How can a nanobody grip a surface where greasy side chains lie among histidines, charged groups and loop backbone? It has to cover the nonpolar parts while finding partners for any polar groups it takes out of water. That is the problem posed by this site on a cupin type-2 domain-containing protein from Rhodobacterales.

Target sequence: MMIMQPGSKSSLRHWHETEDEFVMVTQGELVLVTDERETTVRPGDCATFAAGDTNGHHLINRSQTEARFLVVGTKVEKDVCTYSDVDLRVEINGENDRFTRKDGTDLK

Starting nanobody: EVQLQASGGGLVQAGGSLRLSCAASRSNFRFVEMGWYRQAPGKQRELVASILIPEVPKYPDSVKGRFAISRDNAENTVYLQMNSLKPEDTAVYYCNTLSHHWSTFWGQGTQVTVSS

Predicted starting complex, target first:
């Protein structure tokens, strides 16, 4: 269960190569931001994001009250997460993370 | 669990400056973004600065040019330099981290009071 204060975001907007994701709003009102649109989501509303789908996504709390959501993902040892709005990518290998630019160059 | 310790608040006159710091408690913690938020009495918490692991800072218009976020990778610490402070900057300031996916962690706040 994730708790979001007003003005906060759940994560950087992103997509996963190998992890499937499911989110469901449980309290308050959030905005689901994807490549195409921003959608208001309320308690009981759900969204899924399949592994390899490059449609970047995250939640933003633009309301004046606390909001909450449930997130479930597939547990994988290796993954790549690409951030849609910034030149950032992370290679995940267990507890090890290697951050790069999208072209694969290391960060400064 | 990661614990964040925000410090450096205090009382300052309008036009003055303060520098806040936020240190993470675990040496092996990795995060993709750290941010500073503030909450004035009777108001909602709002973002005032964020910085990605690759050091790309972002600011809302209300503080852009006056606040600067920076990080010390060796000490796992993030700073907020606040200049040209105004009475409306009075609030409890909180630091927050994002991990590489849907995980957020919050620190305890530090009070900043700007007198006119």
């Amino acid at each position: 269960m994730m708790i979001m204060q007003p003005g906060s975001k759940s994560s950087l907007r992103h997509w996963h190569e190998t992890e499937d994701e499911f989110v469901m709003v449980t309290q308050g009102e959030l905005v689901l931001v994807t490549d195409e649109r921003e959608t208001t989501v309320r308690p009981g509303d759900c969204a899924t994001f399949a592994a390899g789908d490059t449609n970047g996504h995250h939640l933003i709390n633009r309301s004046q009250t606390e909001a909450r959501f449930l997130v479930v993902g597939t547990k994988v040892e290796k993954d790549v997460c690409t951030y849609s709005d910034v030149d950032l990518r992370v290679e995940i290998n267990g507890e090890n993370d290697r951050f790069t630019r999208k072209d694969g160059t290391d960060l400064k | 669990e990661v614990q964040l310790q925000a410090s450096g608040g205090g009382l300052v006159q309008a036009g003055g400056s303060l520098r806040l710091s936020c240190a993470a408690s675990r040496s092996n913690f990795r995060f993709v973004e750290m941010g500073w938020y503030r909450q004035a009495p009777g108001k909602q918490r709002e973002l005032v600065a964020s910085i990605l692991i690759p050091e790309v800072p972002k600011y809302p218009d209300s503080v852009k040019g006056r606040f600067a976020i920076s990080r010390d990778n060796a000490e796992n610490t993030v700073y907020l330099q606040m200049n040209s402070l105004k009475p409306e900057d009075t609030a409890v300031y909180y630091c927050n981290t994002l991990s590489h996916h849907w995980s957020t962690f919050w620190g305890q706040g530090t009070q900043v009071t700007v007198s006119s």

All structures and binding outcomes here are computed predictions, not experimental findings. Residues are numbered sequentially along each chain, not by an antibody scheme. Each trial mutates the baseline, the best binder so far, and is compared with it. The first baseline is the starting nanobody, which has no reliable modelled position on the target.

## Trial 1: CDR3

Could Leu98→Met + His101→Gln boost affinity for the target?

Prediction: No, binding likely stays level. Neither version docks convincingly, so there are no contacts to compare. The starting nanobody remains the baseline.

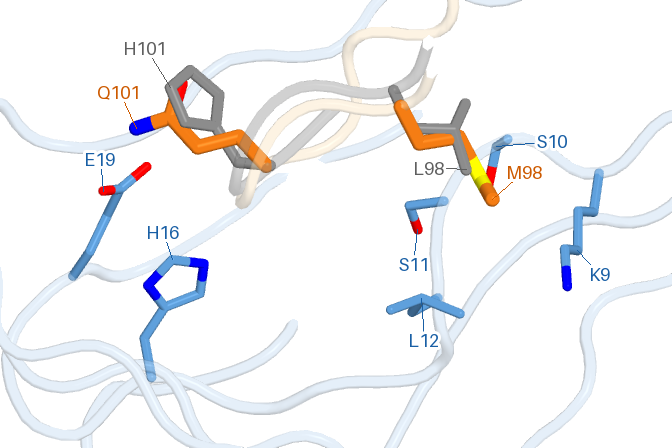
Leu98→Met + His101→Gln, with old side chains gray, new ones orange, and target residues, including Lys9, Leu12 and His16, blue. Each close-up shows one of several predicted models, with close polar atoms joined by dashes; the discussion ignores those that don't recur across predictions.

## Trial 2: All three loops

True or false: the Glu33→Leu + Lys58→Glu + Leu98→Gln + Trp102→Tyr variant binds less tightly than the baseline?

Prediction: False; modelled binding is roughly equal. This variant does settle into a pose. Glu58 forms a salt bridge with target Lys9, whose backbone hydrogen-bonds to Gln98, while Leu33 only grazes that lysine. Tyr102 hydrogen-bonds to target His14 and Glu21. These plausible contacts bring no clear advantage, and the mutations are dropped.

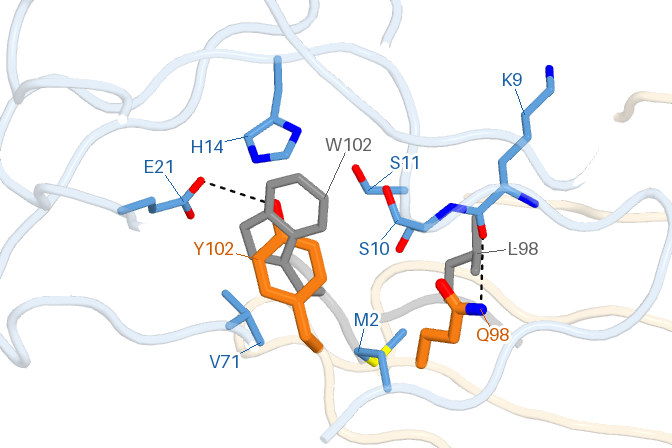
Trp102→Tyr + Leu98→Gln with target Lys9, His14, Glu21 and Val71.

## Trial 3: CDR2 and CDR3

What does Pro54→Met + His100→Ile + Trp102→Asp do to the interaction?

Prediction: It is expected to loosen it. Losing two aromatic side chains from CDR3 may cost useful surface, but without a dependable pose for either design, this is conjecture. The baseline stands.

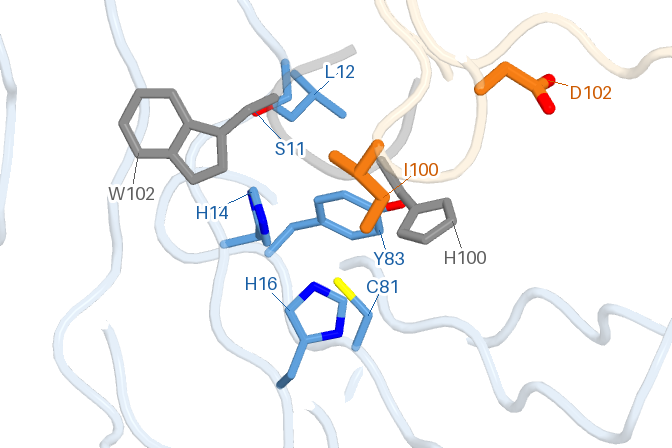
Trp102→Asp + His100→Ile, with the old binder overlaid on the new pose, near target Leu12, His14 and Tyr83.

## Trial 4: Position 54

Could Pro54→Leu strengthen binding?

Prediction: Yes, it likely boosts binding greatly. The binder now docks in a defined way, with Leu54 of CDR2 against target Val86, Asp87 and Leu107. Leucine may help by reaching this largely nonpolar patch, by freeing a backbone that proline constrains, or both. This becomes the baseline.

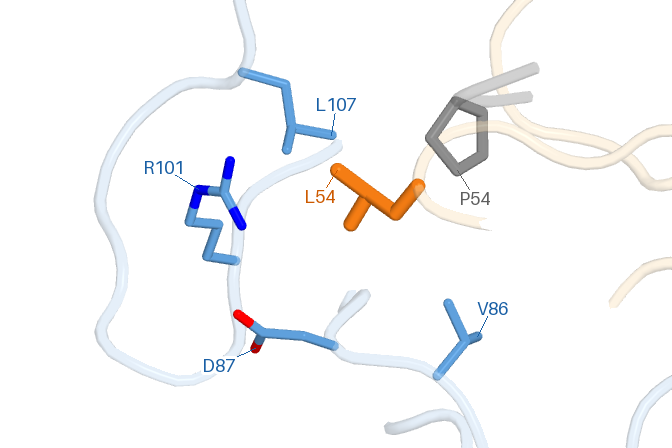
Pro54→Leu, with the old binder overlaid on the new pose, beside target Val86, Asp87 and Leu107.

## Trial 5: Position 98

True or false: the Leu98→Gln variant binds less tightly than the baseline?

Prediction: True, it is predicted to bind far less tightly. Leu98 in CDR3 rests against target Lys9, Ser11 and Leu12, and with glutamine the docking becomes uncertain. This particular baseline seems to depend on that packing, and it is retained.

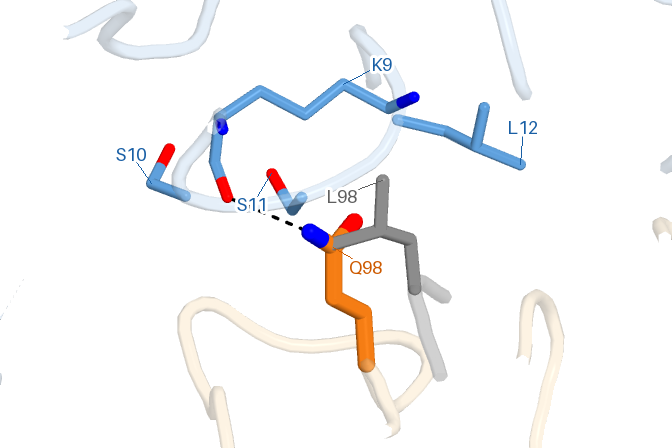
Leu98→Gln with target Lys9, Ser10, Ser11 and Leu12.

## Trial 6: Position 100

What does His100→Tyr do to the interaction?

Prediction: It loosens the modelled interaction. His100 has backbone hydrogen bonds with target His14 and Tyr83. Tyrosine keeps the packing against target Tyr83, Val90 and Ile92, but bonds to target Asp97 instead. Binder Ser99 and Ser103 also lose their backbone pairing with target Leu12 and Ser10, suggesting that the larger ring displaces CDR3. Histidine stays.

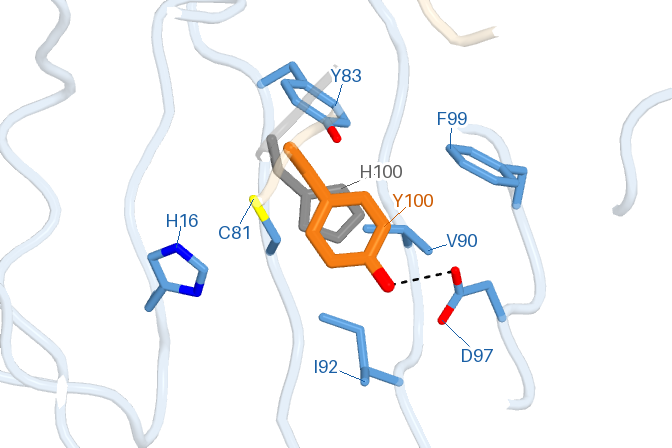
His100→Tyr among target Tyr83, Val90, Ile92 and Asp97.

## Trial 7: Position 102

Could Trp102→Tyr raise affinity?

Prediction: No, it likely reduces binding. Trp102 in CDR3 occupies a pocket that includes target Val23, His57, Leu59, Phe69 and Val71, and hydrogen-bonds to target Glu21. Tyrosine preserves that bond but no longer reaches the first three residues, so it probably fills the pocket less completely. Tryptophan stays.

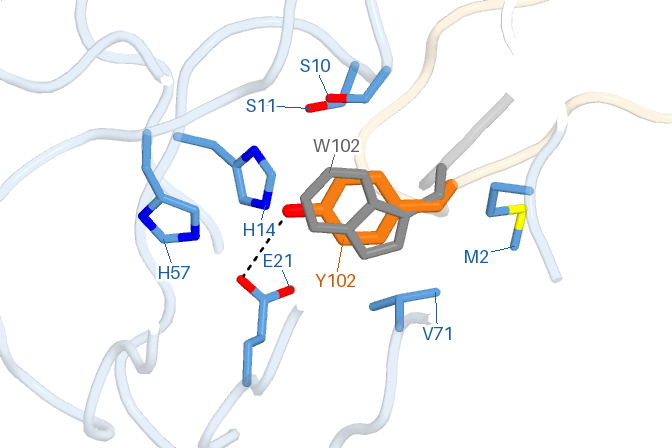
Trp102→Tyr with target Met2, Glu21, His57 and Val71.

## Trial 8: CDR2 and CDR3

True or false: Val56→Ile + Leu98→Gln + Ser99→Arg + Thr104→Glu weakens binding?

Prediction: False; the variant is predicted to bind more tightly. The pose shifts. Where Ser99 pairs with the backbone of target Leu12, Arg99 forms a salt bridge with target Asp97 and hydrogen-bonds to the backbone of target Gly94 and Glu95, a good chemical match for this acidic stretch. Gln98 trades some of leucine's packing for a bond to the backbone of target Ser10. Positions 56 and 104 make no lasting contact.

Glutamine 98, harmful alone, is thus accommodated in new company. No single mutation can take the credit, and all four enter the baseline.

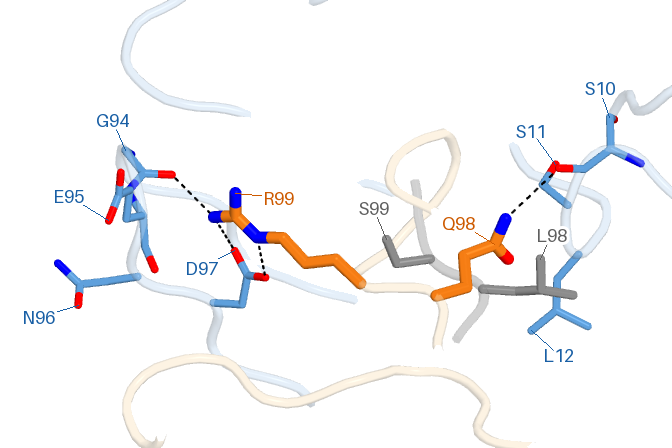
Ser99→Arg + Leu98→Gln, with the old binder overlaid on the new pose, near target Ser10, Gly94, Glu95 and Asp97.

## Trial 9: Position 58

What does Lys58→Glu do to the interaction?

Prediction: Nothing notable; the computed interaction holds. Neither side chain at this CDR2 position engages the target steadily, which probably explains why reversing the charge matters little. The salt bridge of trial 2 does not reappear. Lysine stays.

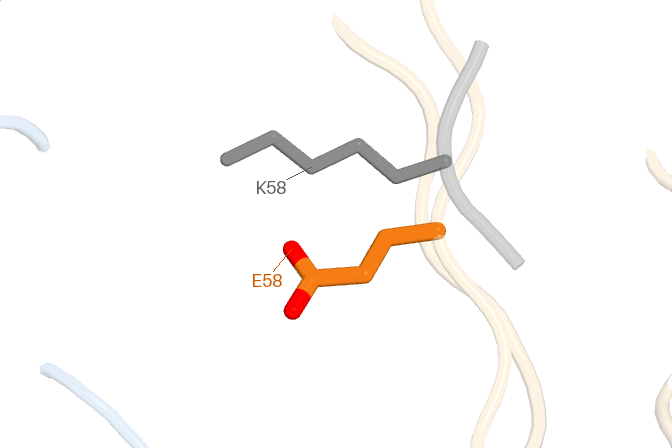
Lys58→Glu, with no target residue close enough to draw.

## Trial 10: CDR2 and CDR3

Could Leu54→Val + His101→Thr + Ser103→Arg boost affinity?

Prediction: Yes, it likely boosts binding. Val54 keeps target Leu107 but gives up target Leu88, and Thr101 keeps target His14 but gives up target His16. Position 103 has no steady partner before or after. The contacts do not explain the gain. All three mutations are carried forward.

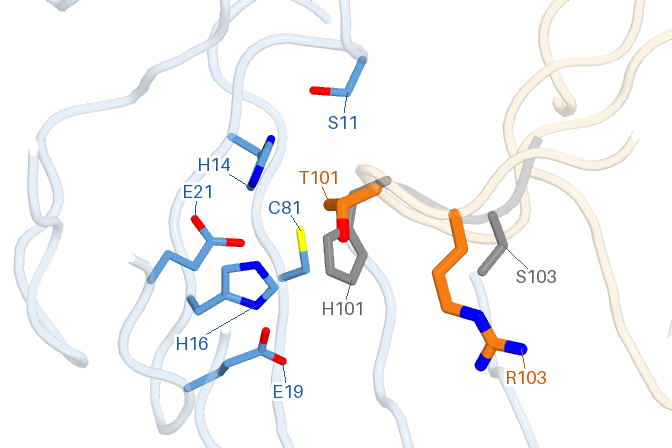
His101→Thr + Ser103→Arg with target His14, His16, Glu19 and Glu21.

## Trial 11: Positions 54 and 101

True or false: the Val54→Gln + Thr101→Tyr variant binds less tightly than the baseline?

Prediction: True, expected binding is much weaker. Position 54 leaves target Leu107, and position 101 moves from target His14 to target Met2 and Val71. The pose shifts, breaking the salt bridge from binder Glu33 to target Lys9. Either the added polarity or the added bulk could be responsible. Neither mutation is kept.

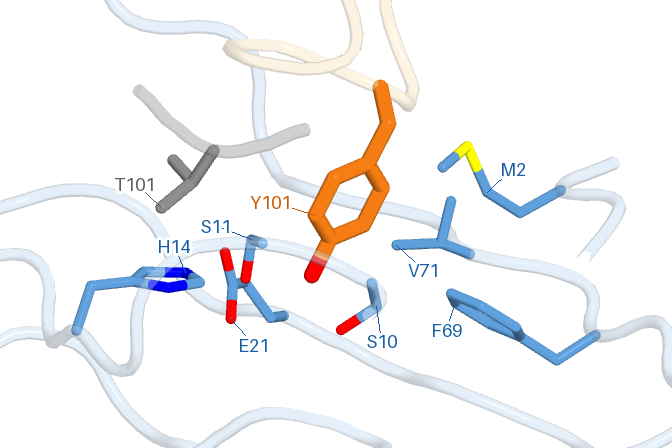
Thr101→Tyr, with the old binder overlaid on the new pose, near target Met2, His14 and Val71.

## Trial 12: Positions 54 and 99

What does Val54→Tyr + Arg99→His do to the interaction?

Prediction: It is expected to loosen it sharply. No reliable pose remains. Histidine, shorter and mostly neutral, is unlikely to replace arginine's salt bridge to target Asp97, and tyrosine may fit poorly where valine meets target Leu107. The baseline is unchanged.

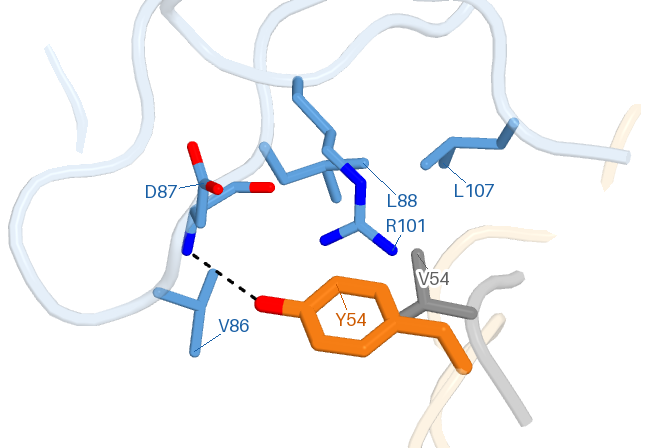
Val54→Tyr with target Val86, Leu88, Arg101 and Leu107.

## Trial 13: CDR1 and CDR2

Could Arg26→Ile + Leu52→Val strengthen binding?

Prediction: No, it likely reduces binding severely. In the baseline, Arg26 forms a salt bridge with target Glu95 and Leu52 lies against target Leu12. The variant cannot be placed with confidence, perhaps because it lacks the charge, the reach, or both. It is discarded.

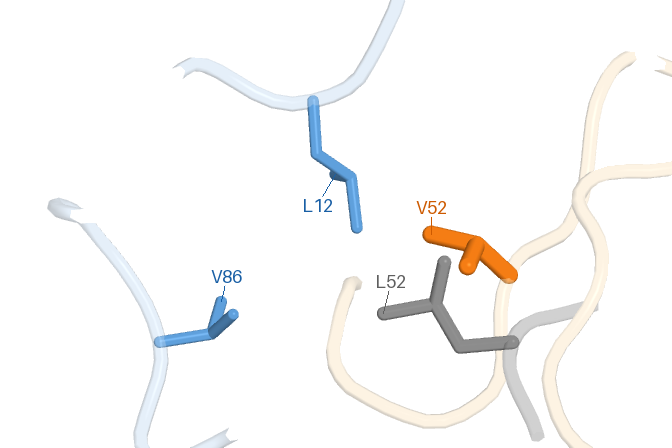
Leu52→Val with target Leu12 and Val86.

## Trial 14: Positions 56 and 104

True or false: Ile56→Leu + Glu104→Trp weakens binding?

Prediction: False; modelled binding is tighter. Position 56 only brushes target Val86 either way. Glu104 lies against target Met2, whereas Trp104 hydrogen-bonds to the backbone of target Lys9 and Ser10. Binder Leu52 and Arg103 gain packing against target Val86 and Met2, respectively. Securing the target's loop backbone is a plausible cause, though neither mutation is tested alone. Both join the baseline.

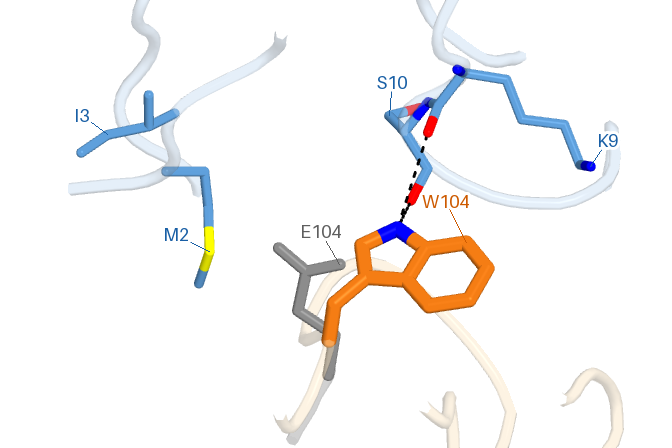
Glu104→Trp with target Met2, Ile3, Lys9 and Ser10.

## Trial 15: CDR2 and CDR3

What does Val54→Tyr + His100→Tyr + Thr101→Ser do to the interaction?

Prediction: It greatly loosens the computed interaction. Tyr100 adds contact with target His16 and Val90, but Ser101 lacks threonine's packing against target His14. Position 54 loses target Arg101, and binder Ile53 loses target Leu107. Extra contact at one spot apparently cannot offset a poorer fit elsewhere. The baseline stands.

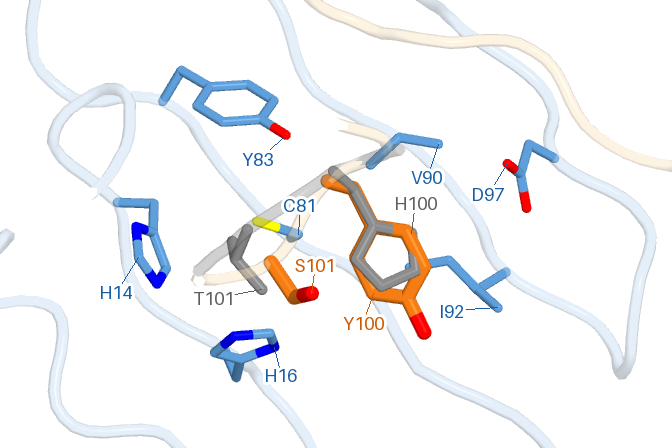
His100→Tyr + Thr101→Ser with target His14, His16, Tyr83 and Val90.

## Trial 16: Positions 30 and 102

Could Arg30→Ile + Trp102→Tyr raise affinity?

Prediction: No, binding likely stays level. Ile30 in CDR1 leans on target Phe99 as arginine does. Tyr102 loses target Val23 and His57, but keeps the bond to target Glu21 and adds backbone pairing with target Ser10. That pairing, or Ile30, may offset the cost seen in trial 7. Neither mutation is adopted.

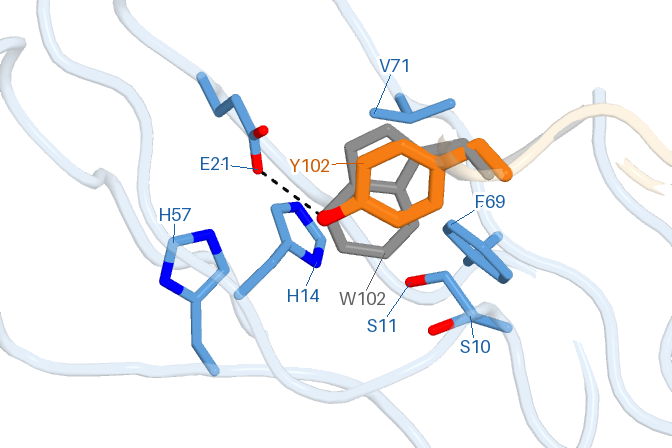
Trp102→Tyr with target Ser10, Glu21, His57 and Phe69.

## Trial 17: All three loops

True or false: the Phe29→Ile + Val54→Arg + Arg103→Gln variant binds less tightly than the baseline?

Prediction: True, it is predicted to bind far less tightly. Packing fades at each site: position 29 against target Glu95, 54 against target Arg101 and Leu107, and 103 against target Met2. Binder Val32 also loses target Tyr83 and Phe99. Repulsion between Arg54 and target Arg101 could contribute. The variant is dropped.

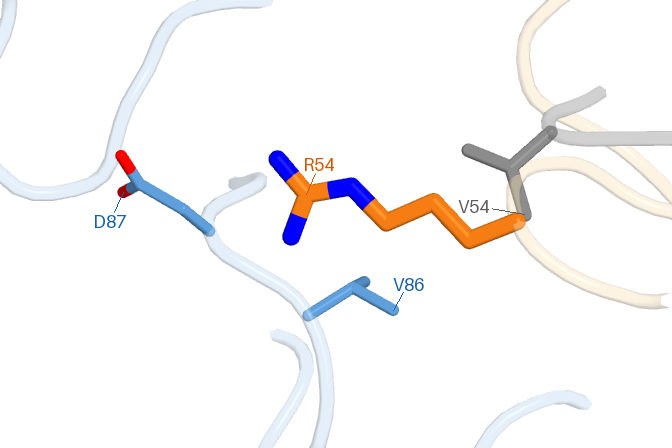
Val54→Arg, with the old binder overlaid on the new pose, beside target Val86 and Asp87.

## Trial 18: CDR1 and CDR2

What does Val32→Pro + Leu52→Glu + Val54→Gly do to the interaction?

Prediction: It is expected to loosen it greatly. Pro32 keeps valine's partners, target Tyr83 and Phe99, and Glu52 gains a salt bridge to target Lys9 while losing target Val86. Gly54 has no side chain to offer target Leu107. The new charge pairing seems a poor trade for nonpolar packing, and the baseline stays.

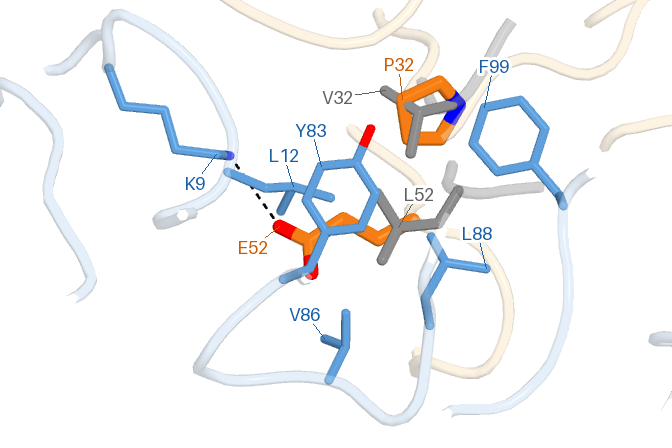
Val32→Pro + Leu52→Glu with target Lys9, Leu12, Tyr83 and Phe99.

## Trial 19: All three loops

Could Glu33→Gln + Leu52→Asp + Val54→Ile + Trp102→Tyr boost affinity?

Prediction: No, it likely reduces binding sharply. Gln33 forfeits the salt bridge to target Lys9, and Asp52 scarcely reaches leucine's partners, target Leu12 and Val86. Ile54 still meets target Leu107, while Tyr102 again misses target Val23 and His57. Several losses probably add up, and none of the mutations is kept.

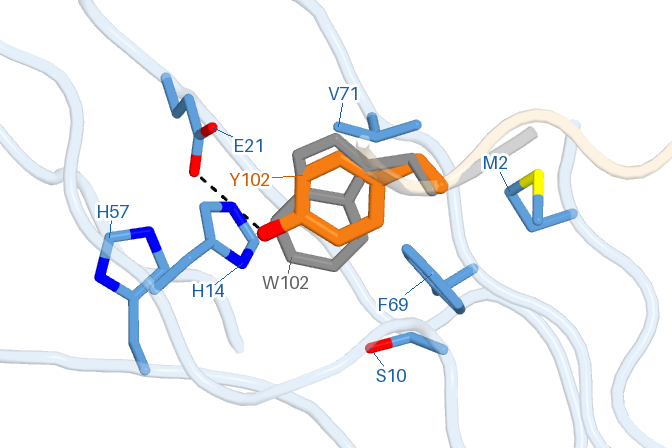
Trp102→Tyr with target Met2, His14, Glu21 and His57.

## What the target asks of a binder

The best design overall comes from trial 14 and is predicted to bind far better than the start, with a confidently modelled interface. Its net mutations are Pro54→Val + Val56→Leu + Leu98→Gln + Ser99→Arg + His101→Thr + Ser103→Arg + Thr104→Trp.

Final sequence: EVQLQASGGGLVQAGGSLRLSCAASRSNFRFVEMGWYRQAPGKQRELVASILIVELPKYPDSVKGRFAISRDNAENTVYLQMNSLKPEDTAVYYCNTQRHTWRWFWGQGTQVTVSS

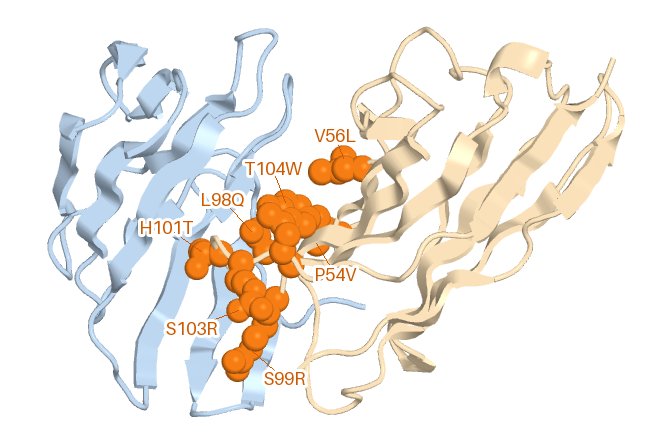
The whole final complex, with the target pale blue, the binder pale orange, and side chains that differ from the start as orange spheres.

The predictions favor a CDR3 with an aromatic hydrogen-bond donor at 102, able to meet target Glu21 while packing against target Phe69 and Val71. Tryptophan is the safer choice, with tyrosine tolerated in some backgrounds. Around it they favor histidine at 100 by target Tyr83, compact threonine at 101 against target His14, and arginine at 99 for target Asp97. Gln98 and Trp104 bond to the target's loop backbone, although glutamine is favored only alongside other changes.

In CDR2, the favored side chains are aliphatic: Leu52, Ile53 and valine or leucine at 54 cover the patch around target Val86, Leu88 and Leu107. In CDR1, Val32 meets target Tyr83 and Phe99, and Glu33 supplies a negative charge for target Lys9.

The predictions discourage tyrosine at 100 and proline at 54. Less certainly, since these appear only in combinations, they also discourage acidic or shortened side chains at 52, and glycine, tyrosine or long polar side chains at 54. They favor adding polar contacts while preserving the nonpolar packing already in place.